A proline set in an arginine-rich loop marked one edge of the binding site on the bacteriophage Gp15 protein from Ruminococcus. Beside that loop, helices presented a largely nonpolar surface bordered by basic side chains. The binder was a 67-residue minibinder with three helices.

Target sequence: MINLLFDPLPECVQVDGADYPVATDFRDWIAFADLILDPGISQQDKVAAAMQWYPDARPPDATKALRALKWFFTAEPLLTGRQQRRMGGRPTRPVLSYSQDAAYILGAFRQCYGIDLIRIDHLHYWEFRSLMQALPEDCPLKKRMAYRAADPTRIRNDAERDRVRRIQAEIAIEYECDDEEIADAFL

Starting binder: EEEDEDDEDDEELFDDLAENDEAAAALIEYVRELKRRARNGEASSEEVALAAISLRLYIIFNYFYFF

Structure prediction before any mutation:
């Protein structure tokens, strides 16, 4: 169990009683997310590439090595019991894309924390996640996330429902399997 | 740990995802095919476990990101 006020943030994962250093900077773990989502990379190649998140030797058992990376990426000790249970439940709408929302993330960190994410030397990924969660609900990034999460069928006023749907369409996360978009990206 | 186990609860999640996410549908089918091949001795249990973990990573990041 981790207490962020007192415990140092992890720089290793533990597998079979041994410690293995892992990447810790938030940029490395955004890149990990991009790797997981990339439809142009086979699952075997994704697994092989994920082992580069161990800067030194990785755990010998590849399955345990990947499971430990999942533990770190998910930041499981930071999750509440409700959040952990929800991961076994029904999916929600995607609300955040690091690539498509980058400008909003940069702006939010600059305005709310005085942090320049481009120039900061190091920011531990778990601290980055905690700061993301702590952002004010009225900042532009959180408003975008709230619109994406909204269920327009719950809005009774027809004009307001249509307005929300238009906003959702404008800010939709484009991670889809559109073959025409994929083909255009190969120019 | 029990978080990497595939059971009948996962099938409802997978059906929902596959309807609206072609990449998820492809990955789910890849895992199912590997499990079938492993029962026939044509794939290793390690290959199955790695694919299952990769599917969980995709799902957790895309659909359960907690901010």
């Amino acid at each position: 169990m981790i207490n962020l006020l007192f415990d140092p943030l992890p720089e290793c994962v533990q597998v079979d009683g041994a410690d293995y250093p892992v990447a810790t900077d938030f940029r490395d773990w955004i890149a990990f997310a991009d790797l997981i989502l990339d439809p142009g990379i086979s699952q075997q190649d994704k697994v092989a590439a994920a082992m580069q998140w161990y800067p030194d030797a990785r755990p010998p058992d590849a399955t345990k090595a990947l499971r430990a990376l999942k533990w770190f990426f998910t930041a499981e000790p930071l999750l509440t019991g409700r959040q952990q249970r929800r991961m076994g439940g029904r999916p929600t709408r995607p609300v955040l894309s690091y690539s498509q929302d980058a400008a909003y993330i940069l702006g939010a960190f600059r305005q709310c924390y005085g942090i320049d994410l481009i120039r900061i030397d190091h920011l531990h990924y778990w601290e980055f996640r905690s700061l993301m969660q702590a952002l004010p609900e009225d900042c532009p990034l959180k408003k975008r996330m709230a619109y994406r999460a909204a269920d327009p069928t719950r809005i009774r006023n027809d004009a307001e429902r249509d307005r929300v749907r238009r906003i959702q369409a404008e800010i939709a996360i484009e991670y889809e399997c559109d073959d025409e978009e994929i083909a255009d990206a190969f120019l | 740990e029990e978080e990497d186990e595939d059971d009948e609860d996962d099938e409802e999640l997978f059906d929902d995802l596959a309807e609206n996410d072609e990449a998820a549908a492809a990955l789910i089918e890849y895992v199912r095919e590997l499990k079938r091949r492993a029962r026939n001795g044509e794939a290793s249990s390690e290959e199955v476990a790695l694919a299952a973990i990769s599917l969980r990573l995709y799902i957790i990041f895309n659909y359960f990101y907690f901010f």

All structures here were modeled, and every effect on binding is a prediction, not a measurement. At the start, the binder's third helix lay along the target's Ile36, Leu37, Leu66 and Phe73, while its first helix met the loop at Arg90 and Pro91. Each step edited the working design, the best binder found up to that point.

## Step 1: Positions 50, 60, 63 and 65

Due to Leu50Ala/Ile60Met/Tyr63Phe/Tyr65Phe, the predicted interaction was severely undermined, and the edits were dropped. The variant could not be placed reliably on the target. Alanine shortened a side chain that had rested on the target's Val47, Ala62 and Leu66, and methionine replaced a branched one beside its Met87. Both tyrosines lost their hydroxyls, and Tyr65 had been hydrogen bonded to the target's Tyr98. Any of these changes could have contributed.

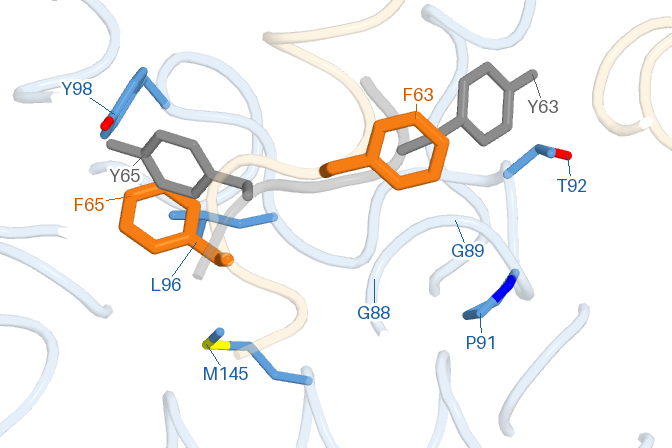
Tyr63Phe and Tyr65Phe near the target's Pro91, Thr92, Leu96 and Tyr98, with old side chains in gray, new ones in orange and target residues in blue. These views use one predicted model apiece and draw its polar contacts as dashes; the text follows the consensus of the predictions, so the two can differ.

## Step 2: Positions 49 and 54

Ala49Ser/Ser54Leu was expected to improve binding greatly, and the pair entered the working design. Both third-helix residues had only grazed the target. Ser49 now lay against the target's Thr63, and Leu54 against its Gln43, Lys46 and Leu66. Leucine plausibly filled space that serine had left empty, although neither edit was tried alone. Farther along, the binder's Asn62 gained a hydrogen bond to the target's Tyr175.

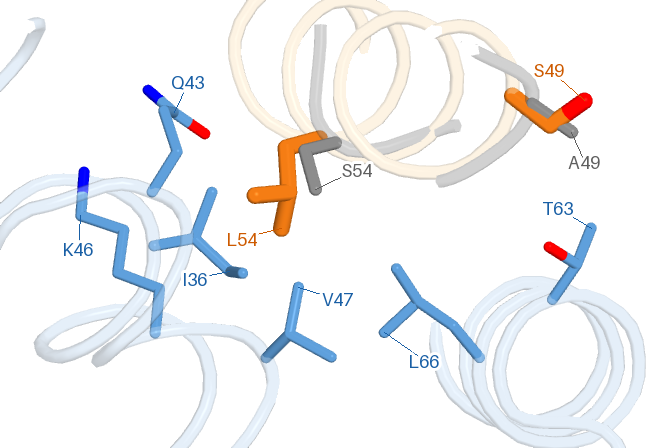
Ser54Leu and Ala49Ser with the target's Gln43, Lys46, Val47, Thr63 and Leu66.

## Step 3: Position 62

Put simply, Asn62Lys made the modeled binder hold the target more tightly, and it was kept. The hydrogen bond to the target's Tyr175 gave way to packing against that ring, Leu37 and Pro94. Lysine carries a long hydrocarbon stem beneath its charge, which probably suited these nonpolar neighbors better than a short amide.

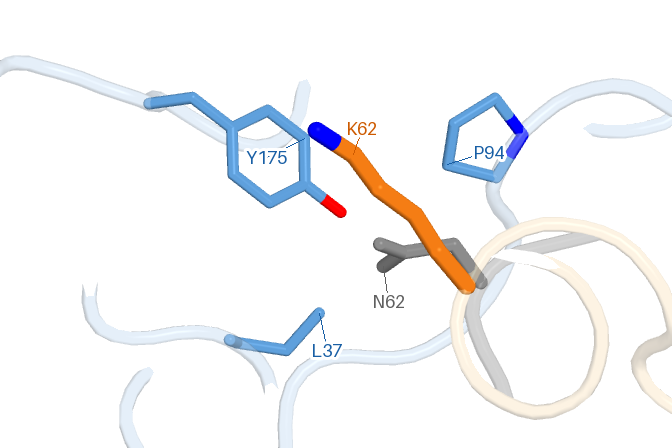
Asn62Lys with the target's Leu37, Pro94 and Tyr175.

## Step 4: Positions 16, 17, 50 and 56

The computed verdict on Asp16Glu/Leu17Tyr/Leu50Phe/Arg56Ala was strongly detrimental, and the set was discarded. Glu16 preserved the salt bridge to the target's Arg90, while Tyr17 and Ala56 still met its Pro91 and Lys70, respectively. Phe50, however, no longer reached the target's Leu66, and the binder's Leu13, Leu27 and Phe64 also lost contacts. A rigid ring at position 50 may have seated the helix poorly, but its effect was not isolated.

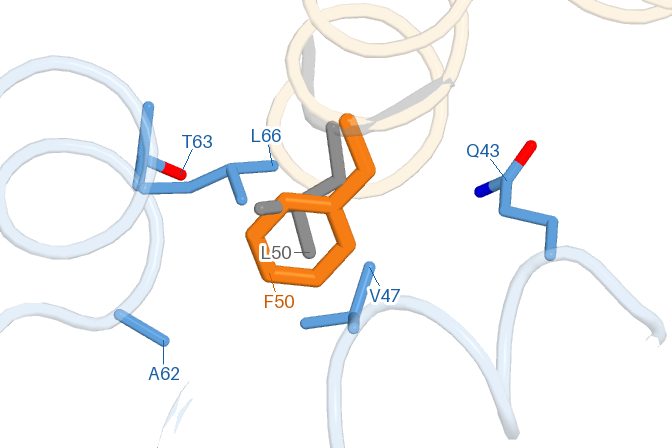
Leu50Phe with the target's Val47, Ala62, Thr63 and Leu66.

## Step 5: Positions 16, 23, 57 and 65

What Asp16Arg/Ala23Gln/Leu57Ile/Tyr65Leu produced was tighter predicted binding, and all four edits were carried forward. In the second helix, Gln23 reached farther than alanine, hydrogen bonding to the backbone of the target's Leu37 and resting on Pro39. In the tail, Tyr65 had by then only brushed the target's Val95, whereas Leu65 lay against its Thr74 and Arg129. The neighboring binder residue, Phe66, settled onto the target's Leu96 and Tyr98.

These gains apparently outweighed the losses. Arg16 gave up the salt bridge to the target's Arg90, and Ile57 kept the target's Ile36, Lys70 and Phe73 but lost Phe32. No single edit could be credited.

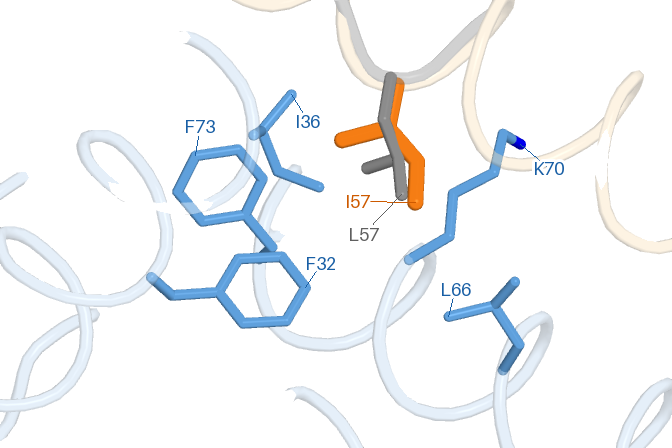
Leu57Ile with the target's Phe32, Ile36, Lys70 and Phe73.

## Step 6: Positions 22 and 53

The Glu22Ser/Ile53Trp change seemed to hurt predicted binding badly and was rejected. Position 22 hardly met the target with either side chain. Trp53 touched the target's Leu66, Arg67 and Lys70 just as isoleucine had, but the binder's adjacent Leu54 lost the target's Val47 and Leu66. Despite some new contacts elsewhere, the bulky indole may have disturbed a close fit.

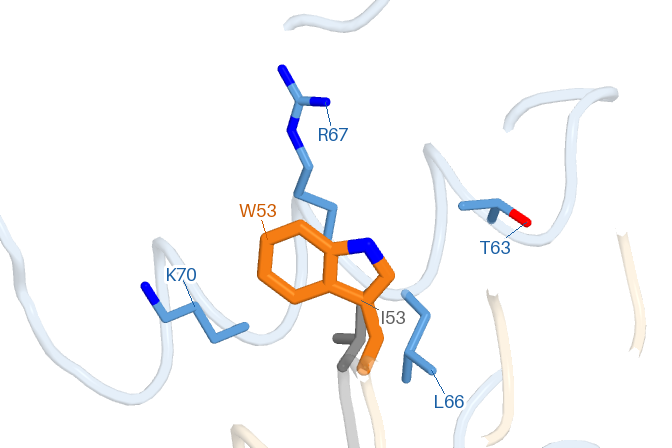
Ile53Trp with the target's Thr63, Leu66, Arg67 and Lys70.

## Step 7: Position 53

Due to Ile53Arg, the modeled interaction was deeply undermined, so isoleucine stayed. No dependable binding arrangement emerged. Arginine would have brought a long, positive side chain up to the target's Leu66, Arg67 and Lys70. Together with the tryptophan variant, this suggested a need for a compact nonpolar residue, with charge repulsion a likely added cost.

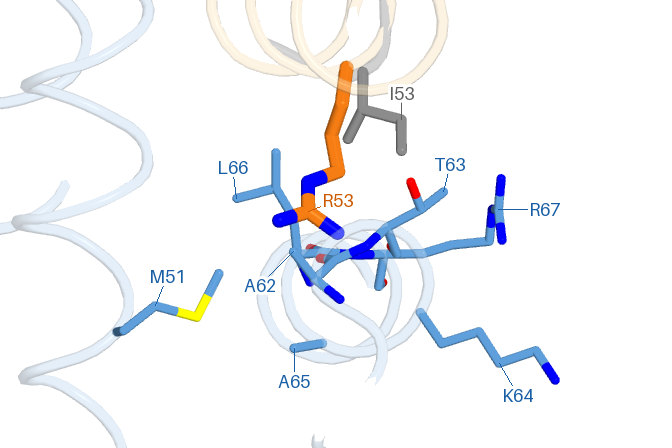
Ile53Arg laid onto the earlier design's pose, near the target's Thr63, Leu66 and Arg67.

## Step 8: Positions 47, 56, 61 and 67

Glu47Ser/Arg56Glu/Phe61Leu/Phe67Gln was expected to leave binding much as it was, and was not adopted. Position 47 made no lasting contact, and Glu56 formed a salt bridge with the target's Lys70. Leu61 retained the target's Ala33, Leu37 and Phe73, exchanging Tyr98 for Ile36. Gln67 traded aromatic packing for hydrogen bonds to the target's Thr92 and Arg93 backbone. The new polar bonds may have merely repaid the cost of shedding water, or offset lost packing.

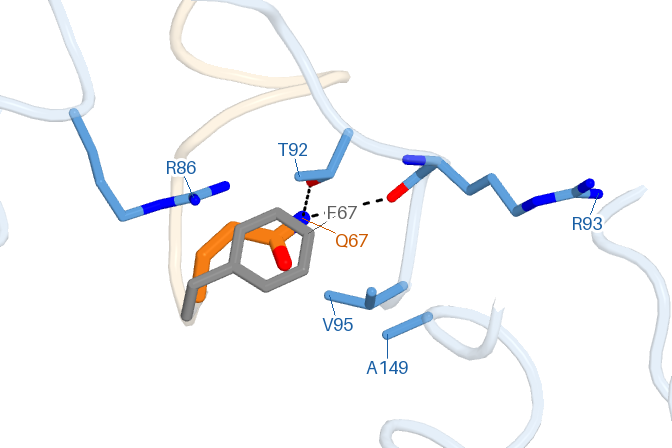
Phe67Gln with the target's Arg86, Thr92, Arg93, Val95 and Ala149.

## Step 9: Position 43

Put simply, Ala43Val left the binder holding on about as before in the prediction, and the working design stood. Neither side chain at this binder loop position stayed in touch with the target, so the extra methyl groups presumably had nothing there to cover.

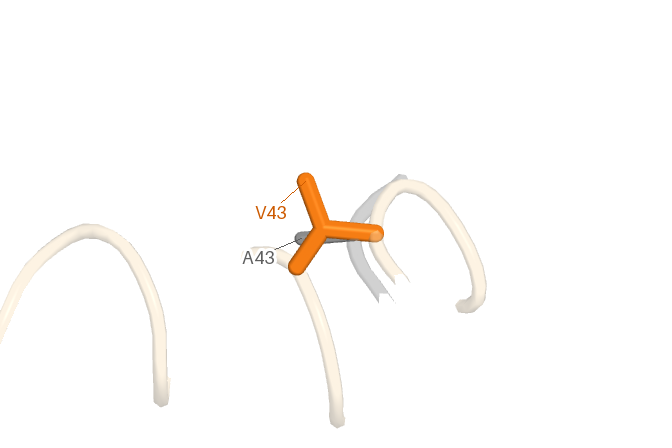
Ala43Val, with no target residue close enough to be drawn.

## Step 10: Position 58

For Tyr58Arg, the computed verdict was highly detrimental, and tyrosine was retained. The model no longer settled on a trustworthy complex. The ring had covered the target's Ile36 and Leu37, two aliphatic side chains that offered no partner for a charge. Replacing that flat cover with a flexible cation probably explained the loss.

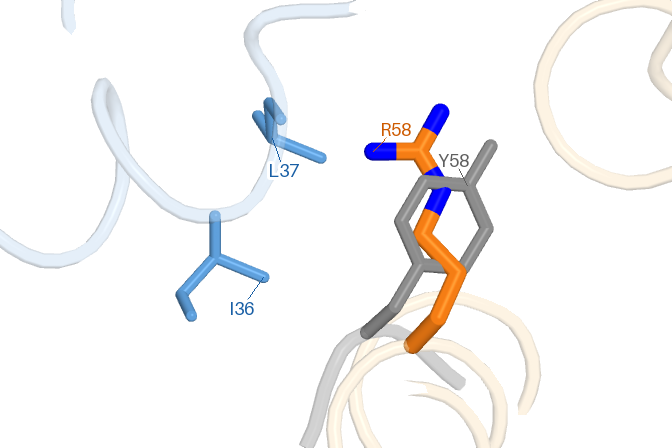
Tyr58Arg laid onto the earlier design's pose, beside the target's Ile36 and Leu37.

## Step 11: Position 67

What Phe67Pro produced was essentially unaltered predicted binding, and it was not kept. The binder's terminal ring had lain against the target's Arg86, Thr92 and Ala149, whereas proline only skimmed Arg86. As the glutamine variant had also suggested, this chain end apparently contributed little.

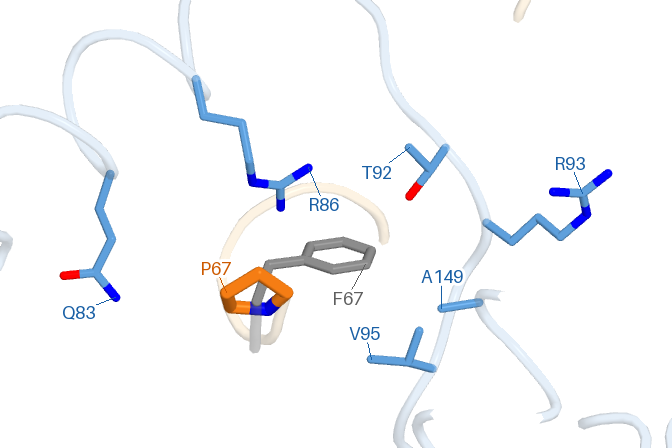
Phe67Pro with the target's Arg86, Thr92 and Ala149.

## Step 12: Position 64

The Phe64Glu change seemed to do little to predicted binding, and the working design kept phenylalanine. That ring had spanned the target's Arg86, Met87, Arg90 and Pro91, while glutamate touched only Met87. The binder's Tyr63 and Phe66 picked up the target's Thr92 and Met145, respectively, which may have compensated. The nearby arginines could also have favored an acid, although no salt bridge appeared.

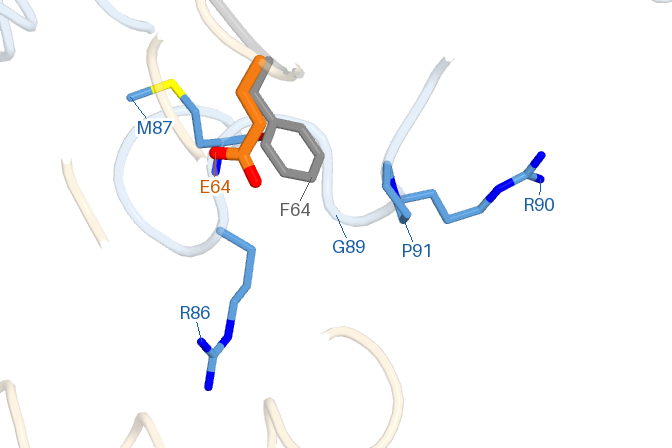
Phe64Glu with the target's Arg86, Met87, Arg90 and Pro91.

## Step 13: Positions 50 and 64

Due to Leu50Ile/Phe64Leu, the predicted interaction was undermined, and both edits were set aside. Ile50 kept the target's Thr63 but lost Val47, Ala62 and Leu66, and Leu64 made only glancing contact around the target's Met87. The binder's Leu27, Leu54 and Tyr58 also lost packing, though its Asp10 gained a salt bridge to the target's Arg86. Since position 64 had tolerated glutamate, suspicion fell on isoleucine, which branches closer to the backbone than leucine.

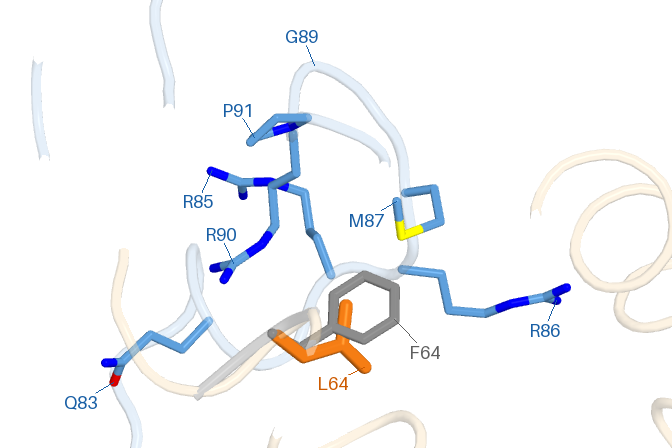
Phe64Leu with the target's Gln83, Arg86, Met87 and Arg90.

## Step 14: Positions 17 and 62

Leu17Gln/Lys62Leu was expected to weaken binding sharply and was not retained. Polar Gln17 let go of the target's Pro91, and the shorter Leu62 kept its contact with the target's Pro94 but not Tyr175. The whole binder shifted, losing the hydrogen bond from Gln23 and some packing by Leu27 and Tyr58. Either edit, or both, may have removed a support that held it in register.

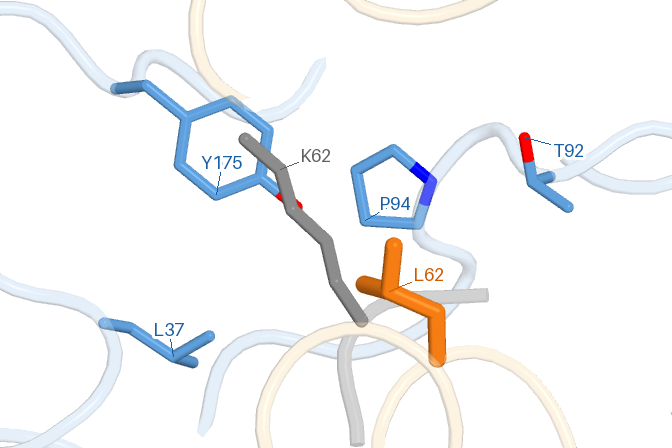
Lys62Leu with the target's Leu37, Pro94 and Tyr175.

## Step 15: Positions 22 and 56

Put simply, with Glu22Pro/Arg56Gln the modeled binder held about as tightly as before, and the working design was unchanged. Proline removed only a faint contact with the target's Asp178. Gln56 hydrogen bonded to the target's Lys70, against which arginine had packed. Like the earlier salt bridge there, this bond brought no net gain, perhaps because water served the lysine equally well.

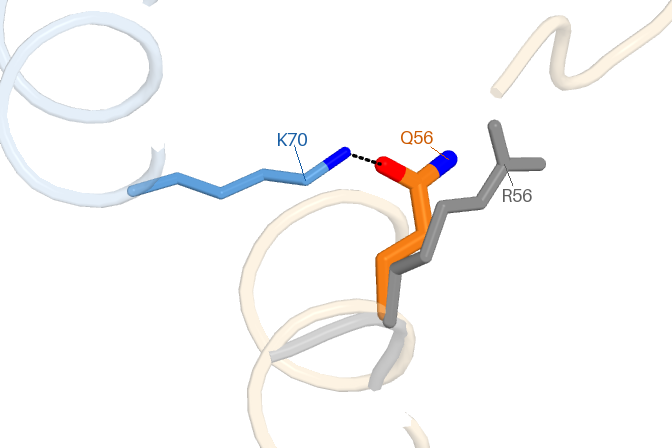
Arg56Gln with the target's Lys70.

## Step 16: Positions 27 and 56

The computed verdict on Leu27Gln/Arg56Gln was inconsequential, and the pair was not taken up. Gln56 again hydrogen bonded to the target's Lys70. Gln27 kept leucine's contact with the target's Gln43 and also reached Phe186, suggesting that this second-helix position could accept either a polar or a nonpolar side chain.

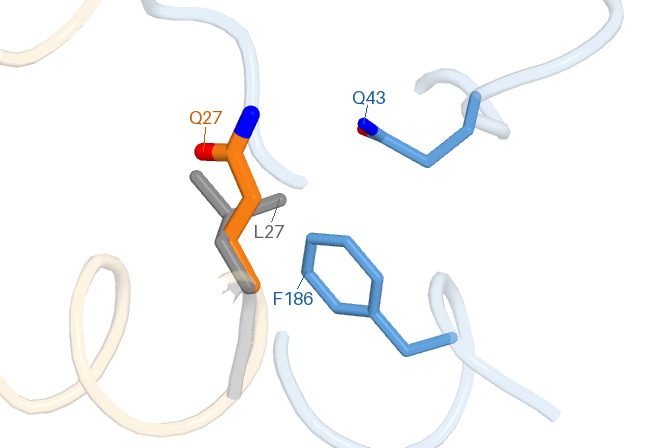
Leu27Gln with the target's Gln43 and Phe186.

## The final design and the target's preferences

The best design was the one reached in step 5, carrying Asp16Arg/Ala23Gln/Ala49Ser/Ser54Leu/Leu57Ile/Asn62Lys/Tyr65Leu. It was predicted to bind far better than the starting binder, with a confidently modeled interface.

Final binder: EEEDEDDEDDEELFDRLAENDEQAAALIEYVRELKRRARNGEASSEEVSLAAILLRIYIIFKYFLFF

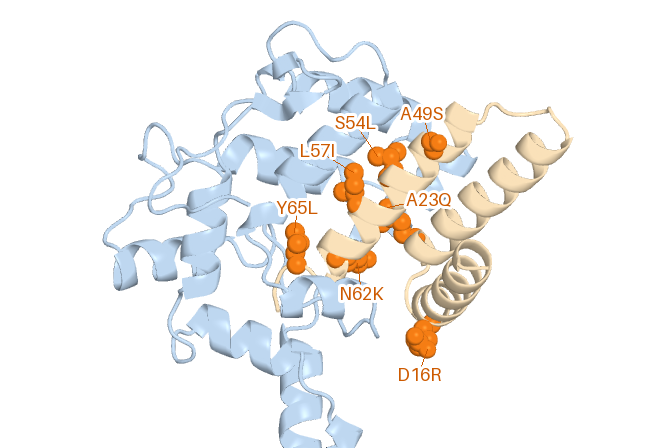
The whole final complex, with the target in pale blue, the binder in pale orange and side chains that differ from the start as orange spheres.

The predictions favored a closely fitted, mostly nonpolar face on the binder's third helix. Leucines at 50 and 54 covered the target's Val47 and Leu66, isoleucines at 53 and 57 lay along its Leu66, Lys70 and Phe73, and Tyr58 and Phe61 covered its Leu37. Position 62 favored lysine, long enough to reach both Pro94 and Tyr175 on the target. In support, the binder's Leu17 rested on the target's Pro91, Gln23 bonded to its backbone, and Leu65 and Phe66 secured the tail. Single edits backed the choices at 53, 58 and 62, while the rest were inferred from grouped edits or contacts.

Binder positions 22, 27, 43, 47, 56, 64 and 67 accepted substitutions, and added polar bonds among them brought no evident predicted gain. The predictions argued most clearly against arginine at 53 or 58 and, less directly, against extra bulk at 53, replacing leucine at 50, and combining a polar residue at 17 with a shorter one at 62.